# Shaping a nanobody against a terminase small subunit

The target, a terminase small subunit from Mycobacteriales: MPRGLGTEGQKLWKGIVGEFDLGAEPHKVRILSDACATADVIKRLDDAARKAPLTVKGSMGQEVINPLIAQAQTARGQLAQLLGRLNFAGQDDD

The starting nanobody: QVQLQESGGGLVQAGGSLRLSCTVSGRTSRVSVTGWFRQAAGKGREFVAAMLVLIEITYHTDSVKGRFTISKDSAKNTMYLQMNSLKPEDTAVYYCAHGPVSGVVYSPSEYRNWGQGTQVTVSS

Folding the sequences together gives this model.
């Protein structure tokens, strides 16, 4: 398990390696590591967004949607893409 | 194997609320995705919402964002879809679906198990 994973990343890692054998596929291990880190980032962004104002000041002084909310949505997309690249649905059904 | 049972559908007035339930029985992976799809008459199945169950990360299609919330009851193997501010265009058969953690949560082809569906009808 990669060092430095938070709680969400560790949950994801343990769940996946507990059901799937990645020992011969180092590229999938790297993708999994990135997915686990992304899960941690999503958790941190969600927590921060929940505690922060919905809007913040933009560069012109106007109210805009808090960037934390926008980045949390982007990170969710990245996580889905990373997990899709692991392609567990198309591999061995034991 | 895995079996899914939807409930909670019915007739509701526009602006109203409804909560759908999906009870999952049989042997399930701890690392799985449960999602909701809907199918209006004469159309294909459309993604509504999904959850990566282990870490509870959720996804919603844009048309329901802010109105629908997916959640789970860990003790009862039950997934919920809370639908608020319902509109006539939300009228459809709603299906619960379950599949492996492939990550492509919006595609029906990624889900191995489906419920029989529950009708939601929103009148004006």
């Amino acid at each position: 398990m990669p060092r430095g994973l938070g709680t969400e990343g560790q949950k994801l890692w343990k769940g996946i390696v507990g059901e799937f054998d990645l020992g011969a596929e180092p590229h999938k291990v790297r993708i999994l590591s990135d997915a686990c880190a992304t899960a941690d980032v999503i958790k941190r962004l969600d927590d921060a967004a929940r505690k922060a104002p919905l809007t913040v000041k933009g560069s012109m002084g106007q109210e805009v949607i808090n960037p934390l909310i926008a980045q949390a949505q982007t990170a969710r997309g990245q996580l889905a893409q990373l997990l899709g690249r692991l392609n567990f649905a198309g591999q061995d059904d034991d | 194997q895995v079996q899914l049972q939807e409930s909670g559908g019915g007739l509701v007035q526009a602006g109203g609320s409804l909560r759908l339930s999906c009870t999952v029985s049989g042997r399930t992976s701890r690392v799985s995705v449960t999602g909701w799809f809907r199918q209006a008459a004469g159309k294909g199945r459309e993604f509504v919402a999904a959850m990566l169950v282990l870490i509870e990360i959720t996804y919603h299609t844009d048309s329901v964002k802010g109105r629908f919330t997916i959640s789970k009851d860990s003790a009862k193997n039950t997934m919920y879809l809370q639908m608020n501010s319902l509109k006539p265009e939300d009228t459809a058969v709603y299906y619960c679906a379950h599949g492996p953690v492939s990550g492509v949560v919006y595609s029906p082809s990624e889900y191995r198990n489906w419920g029989q569906g529950t009708q939601v009808t929103v009148s004006s």

The site combines target helices with neighbouring loops. At the start, the binder's CDR1 meets the target's Gly15, Ile16 and Glu19, CDR2 stretches from Lys11 and Leu12 to Ile42 and the helix carrying Arg76, and CDR3 reaches Phe88. Every structure and binding outcome here is a computer prediction, with nothing measured in an assay.

Each candidate is compared with the parent, the best design so far. Swapped residues belong to the binder, and the partners they touch belong to the target. Numbering runs sequentially along each chain, with no antibody scheme.

## Candidate 1

Q: Val31 in CDR1 rests against the target's Gly15 and Ile16, while Ser102 in CDR3 grazes Leu83 and Gly84. How does V31A/S102G change predicted binding?

A: It leaves it about as is, and the parent stays. Ala31 touches Glu19, and Gly102 hydrogen-bonds backbone to backbone with Asn87 and Phe88. The binder's Thr58 loses its backbone bond to Arg76, so gains and losses may cancel.

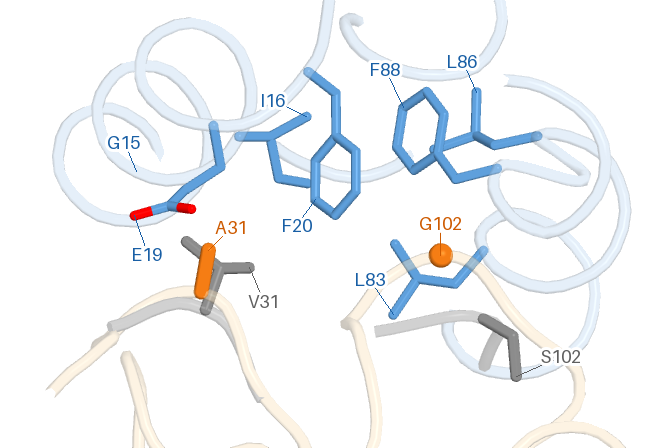
V31A/S102G near the target's Ile16, Glu19 and Phe88, with old side chains gray, new ones orange and target residues blue. Only one of the repeated predictions is pictured each time, with dashes for its possible hydrogen bonds; the discussion ignores those that don't recur across predictions.

## Candidate 2

Q: In CDR2, Ile55 touches the target's Lys11 and Leu12, and Tyr59 lies against Arg76 and Ala80, hydrogen-bonding to Arg76's backbone. Val104 in CDR3 brushes Ala80 and Gly84. Does I55L/Y59W/V104P raise, lower or preserve predicted binding?

A: It raises it, and this becomes the parent. Leu55 adds Glu8, Trp59 keeps the hydrogen bond while adding Leu79, and Pro104 settles against Gly84. The larger indole plausibly covers more nonpolar helix surface, though no swap is isolated.

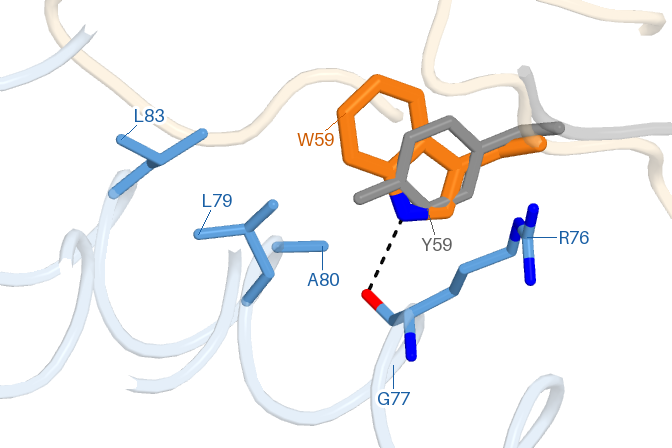
Y59W beside the target's Arg76, Leu79 and Ala80.

## Candidate 3

Q: Ser29 hydrogen-bonds to the target's Glu19, Ser102 now touches Phe88, and Glu110 has no lasting partner. How does S29K/S102G/E110D alter predicted recognition?

A: Recognition improves in the model, and all these swaps carry forward. Lys29 lies against Glu19 and Phe20, Gly102 bonds to the Asn87 and Phe88 backbone, and Asp110 stays free. The binder's Arg30 and Val31 gain backbone bonds to Glu19, and its Val101 reaches Phe20. Glycine probably lets the backbones approach closely, although it brought no net gain alongside V31A.

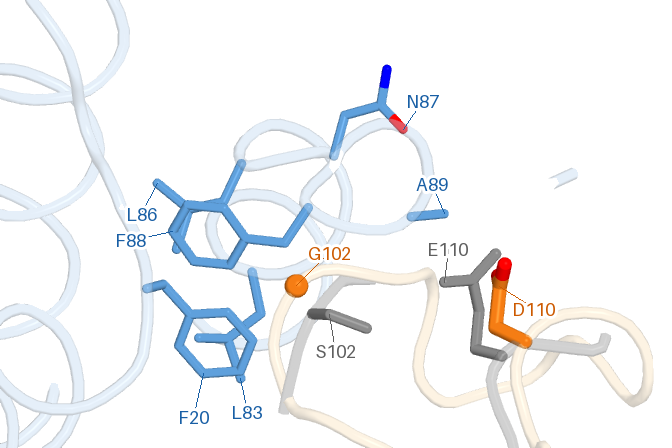
S102G/E110D, with the target's Asn87 and Phe88.

## Candidate 4

Q: Leu52 skims the target's Leu12, Gly102 pairs with the Asn87 and Phe88 backbone, and Tyr106 touches Ala80. Does L52I/G102N/Y106I show enhanced predicted affinity?

A: No, it is greatly diminished. Ile52 skims Leu83, Ile106 has no partner, and Asn102 touches Leu86, Asn87 and Phe88 without the backbone pairing. That loss, with less coverage of Ala80, may explain the drop.

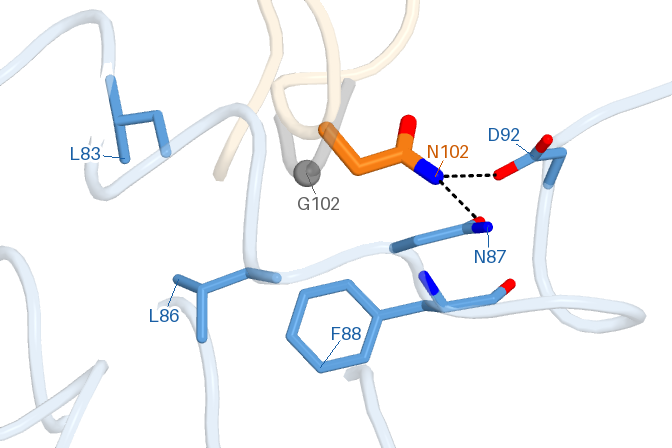
G102N beside the target's Leu86, Asn87 and Phe88.

## Candidate 5

Q: Lys29 touches the target's Glu19 and Phe20, and Arg30 makes a backbone bond to Glu19. Is K29S/R30K tolerated without loss of predicted affinity?

A: Yes, it is about unchanged, and the parent stays. Ser29 hydrogen-bonds to Glu19 and Lys30 keeps the backbone bond. These may offset the loss of Val31's bond to the same target residue.

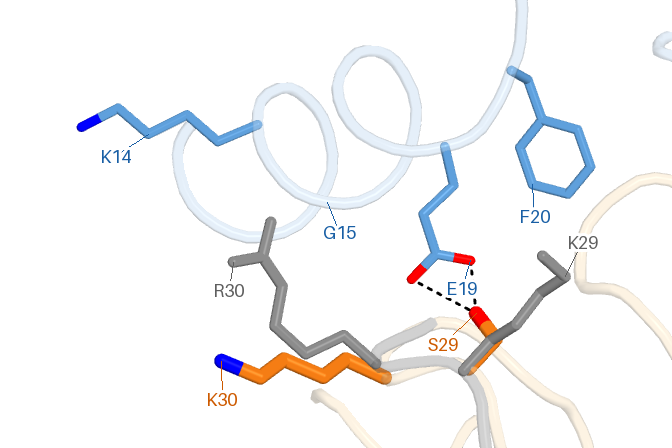
K29S/R30K near the target's Glu19 and Phe20.

## Candidate 6

Q: Val31 touches the target's Gly15 and Ile16 and bonds to Glu19, Pro104 meets Gly84, and Arg112 forms a salt bridge with Asp92. What does V31P/P104A/R112Q do to predicted binding?

A: It erodes it severely. Pro31 keeps only Gly15, Ala104 disengages, and Gln112 merely brushes Ala89. The binder's Lys29 and Arg30 also release Glu19. Proline lacks a backbone NH and glutamine lacks a charge, so both could contribute.

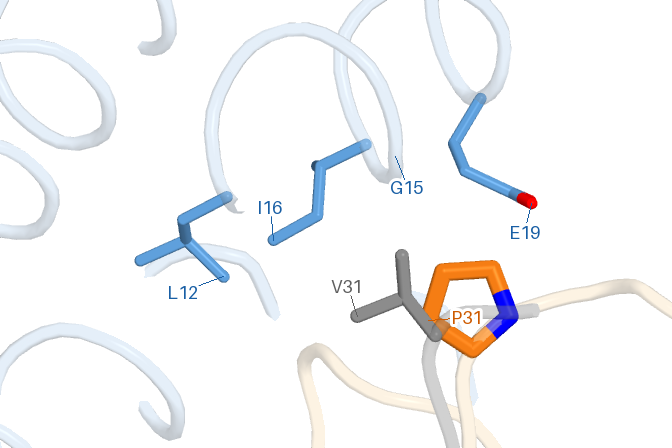
V31P beside the target's Gly15, Ile16 and Glu19.

## Candidate 7

Q: Consider T34D/G103L. Thr34 has no stable partner, and Gly103 grazes the target's Leu83 and Gly84. Does predicted binding rise, fall or hold?

A: It rises, giving a new parent. Leu103 lies against Asn87 and Ala89, while Asp34 remains out of contact and the binder's Val31 leaves Ile16. Leucine's added coverage of the target loop is the likelier cause, but an indirect effect of Asp34 is possible.

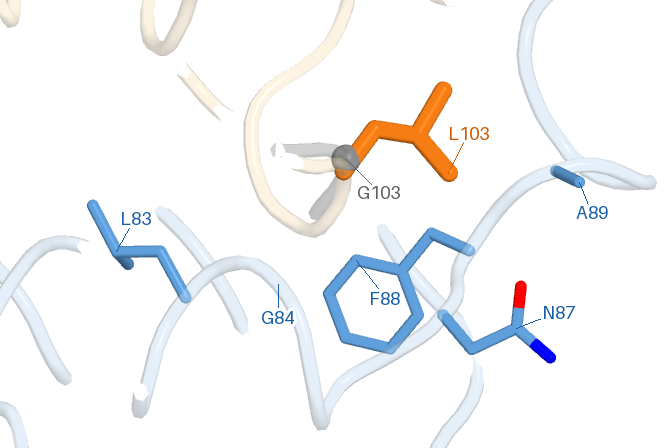
G103L beside the target's Asn87 and Ala89.

## Candidate 8

Q: Leu52 skims the target's Leu12 and Leu79, Val101 nestles among Ile16, Phe20 and Leu83, and Leu103 covers Asn87 and Ala89. How does L52I/V101L/L103I alter predicted recognition?

A: Recognition worsens greatly in the model. Ile52 grazes Leu79 and Leu83, Leu101 misses Phe20, and Ile103 disengages. The binder's Gly102 loses its backbone pairing, although its Glu56 gains a salt bridge with the target's Lys43. Every swap is hydrophobic, which suggests that shape matters here.

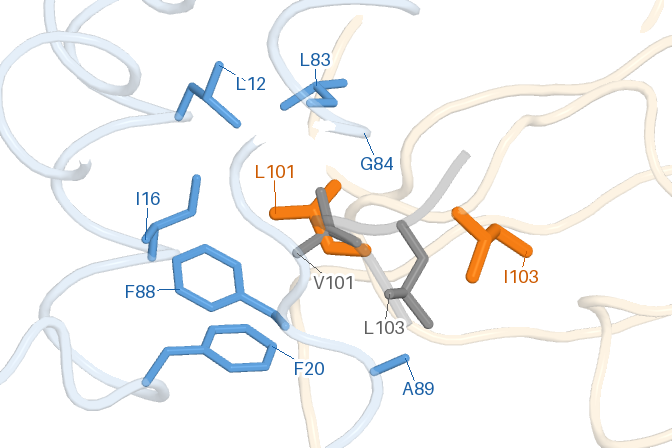
V101L/L103I near the target's Ile16, Phe20, Leu83 and Ala89.

## Candidate 9

Q: Pro100 and Arg112 touch the target's Asp92, and Gly102 pairs with Asn87 and Phe88. Does P100D/G102R/R112S enhance predicted affinity?

A: No, it is comparable, and the parent stays. Asp100 brushes Phe20 and Ser112 is free. Arg102 keeps the backbone bond to Asn87 and lies along Phe20, Leu86 and Asn87, perhaps compensating for the contacts lost at Asp92. Glycine is therefore not the only workable choice.

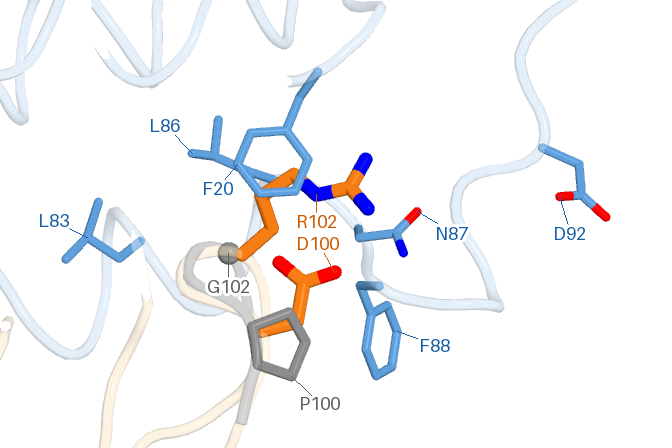
G102R/P100D near the target's Phe20, Asn87 and Asp92.

## Candidate 10

Q: Thr28 hydrogen-bonds to the target's Asp94, Lys29 touches Glu19 and Phe20, and Ile57 fits against Ala39, Ile42 and Leu79. Is T28N/K29L/I57T tolerated without loss of predicted affinity?

A: No, predicted affinity falls. Asn28 loses its partner, Leu29 only brushes Glu19, and Thr57 grazes Ile42, Arg76 and Leu79. Smaller and more polar, threonine probably suits that hydrophobic patch less well.

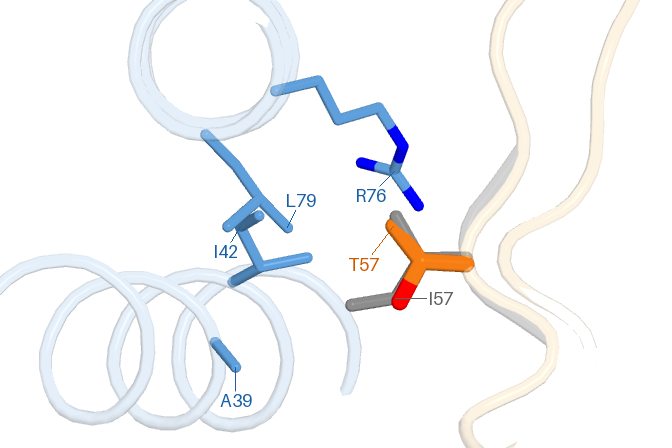
I57T beside the target's Ala39, Ile42 and Leu79.

## Candidate 11

Q: Arg30 holds the target's Glu19 by backbone bond and salt bridge, and Leu52 skims Leu12 and Leu79. Trp59 bonds to Arg76 and covers it along with Leu79, Ala80 and Leu83. How does R30Y/L52F/W59L change predicted binding?

A: It erodes it severely. The model cannot place the binder reliably, so contacts offer no explanation. Removing a charge and the broad indole are plausible costs.

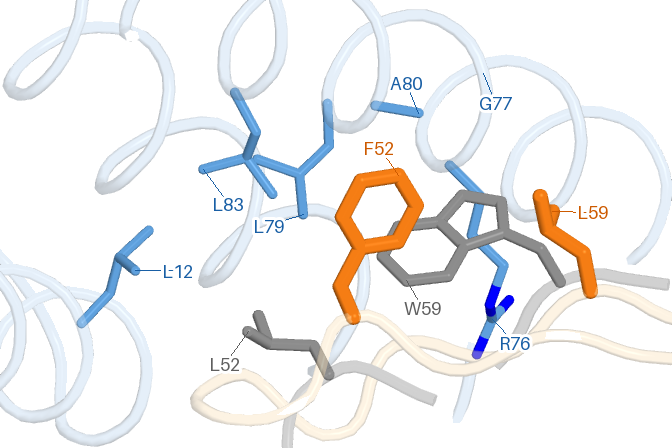
W59L/L52F with the target's Leu12, Arg76, Leu79 and Leu83.

## Candidate 12

Q: Leu52 grazes the target's Leu12 and Leu79, Gly102 pairs with Asn87 and Phe88, and Val105 touches Ala80. Does L52I/G102V/V105T raise, lower or preserve predicted binding?

A: It lowers it sharply. Ile52 skims Leu79 and Leu83, Thr105 disengages, and Val102 only brushes Leu83 and Phe88. Valine's branching near the backbone may obstruct the pairing, though the other swaps could share the blame.

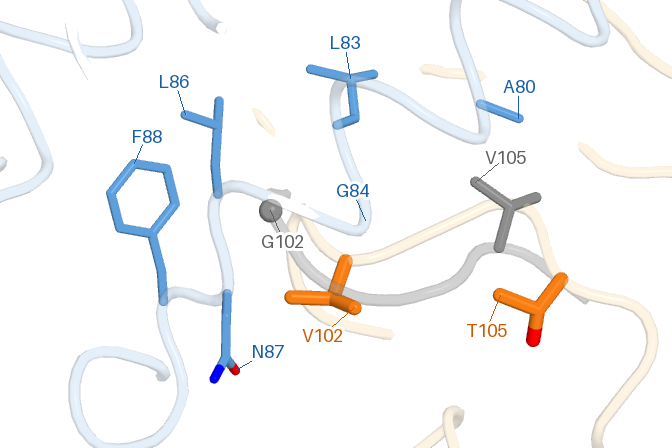
G102V/V105T near the target's Ala80, Leu83 and Phe88.

## Candidate 13

Q: Lys29 touches the target's Glu19 and Phe20, Trp59 spans the helix from Arg76 to Leu83, and Val105 meets Ala80. How does K29E/W59L/V105F alter predicted recognition?

A: It is modelled as far worse. Phe105 touches Ala80 and Leu83, but Leu59 only skims Gly77 and Ala80, and the binder's Thr58 releases Arg76. Leucine cannot supply the indole's hydrogen bond, and Glu29, still touching Glu19, may repel it.

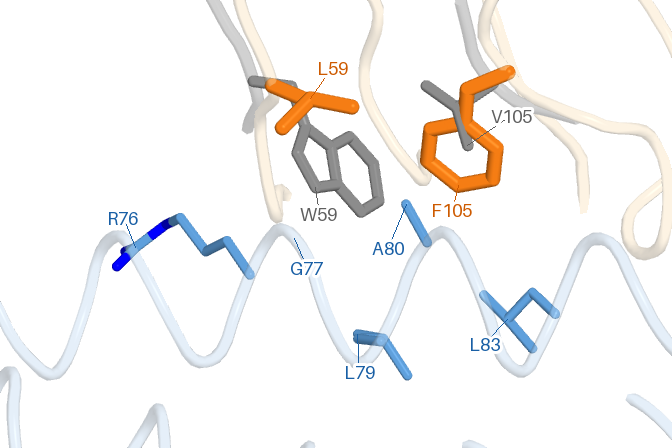
W59L/V105F beside the target's Gly77, Ala80 and Leu83.

## Candidate 14

Q: Trp59 covers the target's Arg76 helix, Val101 contacts Ile16, Phe20 and Leu83, and Leu103 meets Asn87 and Ala89. Does W59K/V101W/L103D enhance predicted affinity?

A: No, it is greatly diminished, and no dependable bound arrangement emerges. Charges replacing nonpolar groups, or crowding by Trp101, are possible causes that the contacts cannot confirm.

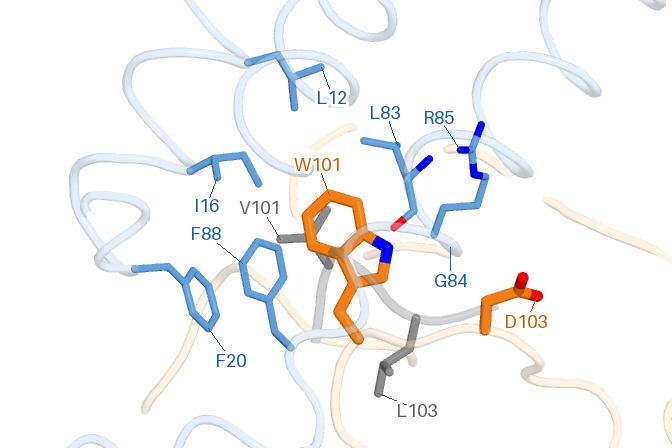
V101W/L103D with the target's Ile16, Phe20, Leu83 and Phe88.

## Candidate 15

Q: Leu54 touches the target's Lys11, Val105 meets Ala80, and Asn113 brushes Asp94. Is L54E/V105Y/N113W tolerated without loss of predicted affinity?

A: No, the predicted loss is large. Glu54 and Tyr105 keep the old partners, and Trp113 has none, so local contacts explain little. The binder's Arg30 and Val31 lose their backbone bonds to Glu19, hinting at a wider shift.

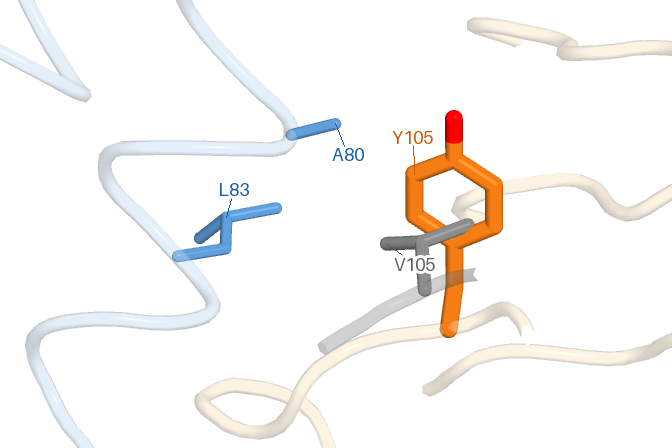
V105Y beside the target's Ala80 and Leu83.

## Candidate 16

Q: Arg30 bonds and salt-bridges to the target's Glu19, Gly102 pairs with Asn87 and Phe88, and Leu103 covers Asn87 and Ala89. What does R30S/G102K/L103G do to predicted binding?

A: It erodes it. Ser30 still hydrogen-bonds to Glu19, and Lys102 touches Asn87 and salt-bridges to Asp92, but the backbone pairing disappears. Gly103 only grazes Leu83 and Gly84. The new ion pair apparently cannot repay these losses.

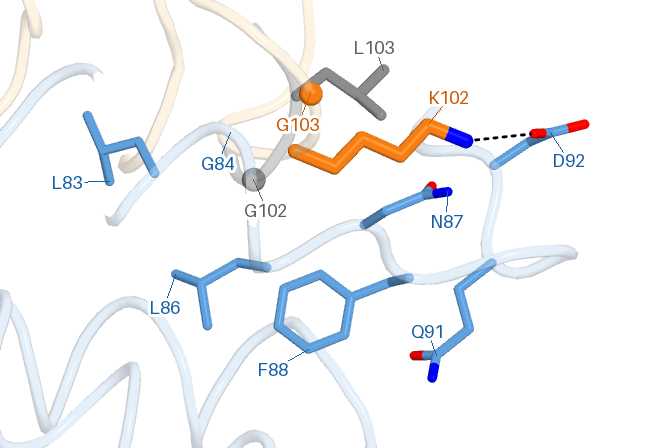
G102K/L103G near the target's Gly84, Asn87 and Asp92.

## Candidate 17

Q: Consider L52I/L54K. Leu52 skims the target's Leu12 and Leu79, and Leu54 rests against Lys11. Does predicted binding rise, fall or hold?

A: It falls steeply, and the binder's placement becomes uncertain. Lys54 might repel Lys11. L52I also appears in other sharply poorer candidates, so Leu52 may support CDR2's shape, but it is never changed alone.

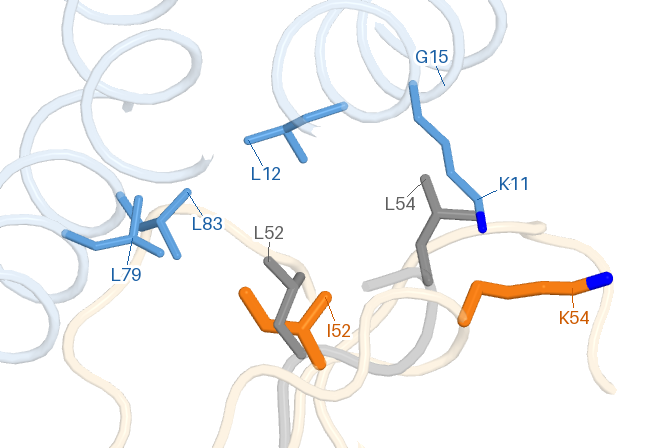
L54K/L52I laid onto the parent's pose, near the target's Lys11, Leu12 and Leu79.

## Candidate 18

Q: Leu52 lightly contacts the target's Leu12 and Leu79, while Ile57 fits against Ala39, Ile42 and Leu79. How does L52R/I57L alter predicted recognition?

A: It worsens greatly, with no trustworthy complex to inspect. Arginine would bring charge into nonpolar surroundings, a plausible cost, and the effect of Leu57 cannot be separated.

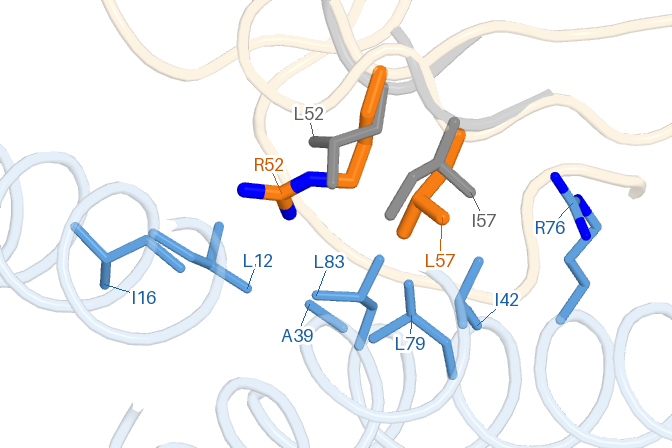
I57L/L52R laid onto the parent's pose, near the target's Leu12, Ile42 and Leu79.

## Candidate 19

Q: Lys29 touches the target's Glu19 and Phe20, Trp59 spans Arg76 to Leu83, and Gly102 pairs with Asn87 and Phe88. Does K29S/W59Y/G102S, which restores starting residues, enhance predicted affinity?

A: No, it is greatly diminished. Ser29 bonds to Glu19, and Tyr59 keeps the Arg76 bond but leaves Leu79 and Leu83. Ser102 touches Leu86, Asn87 and Phe88 and bonds to Phe88's backbone, without the former pairing. Since K29S was tolerated with R30K, the other reversions are likelier causes.

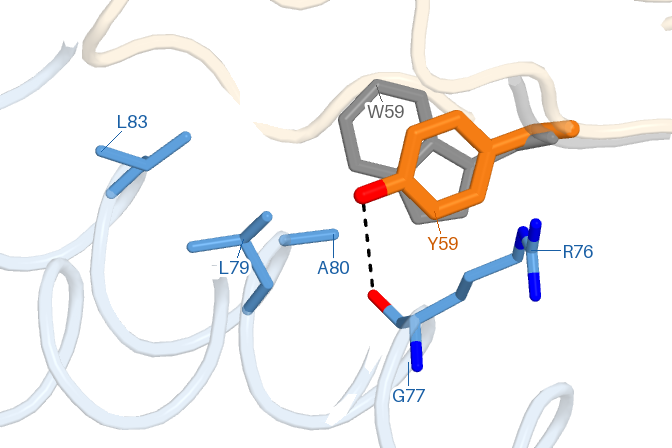
W59Y beside the target's Arg76, Leu79, Ala80 and Leu83.

## The best design and what the target favors

Candidate 7 is best overall, carrying S29K/T34D/I55L/Y59W/S102G/G103L/V104P/E110D. It is predicted to bind far better than the start, with a confidently modelled interface.

Its sequence: QVQLQESGGGLVQAGGSLRLSCTVSGRTKRVSVDGWFRQAAGKGREFVAAMLVLLEITWHTDSVKGRFTISKDSAKNTMYLQMNSLKPEDTAVYYCAHGPVGLPVYSPSDYRNWGQGTQVTVSS

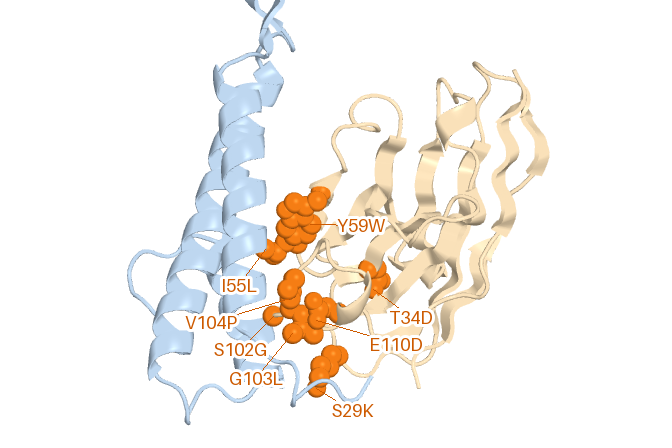
The final complex, with the target pale blue, the binder pale orange and changed side chains as orange spheres.

Because the swaps come in groups, preferences at individual positions are inferences. In CDR2, the predictions favor the broad, hydrogen-bonding Trp59 over the target's Arg76 helix, hydrophobic Ile57 against Ala39, Ile42 and Leu79, and leucines at binder positions 52, 54 and 55.

In CDR3, they favor compact Val101 among the target's Ile16, Phe20 and Leu83, and backbone pairing from position 102 to Asn87, provided by glycine or, in one combination, arginine. Leu103 covers the target loop, while Pro104, Val105 and Tyr106 lie against Gly84 and Ala80. In CDR1, they favor backbone bonds to the target's Glu19, with lysine or serine at binder position 29.

The predictions argue against replacing Leu52, shrinking Trp59, enlarging Val101 or Val105, and placing proline at 31 or an acid at 29. They also discourage trading fitted nonpolar contacts or backbone bonds for added charges.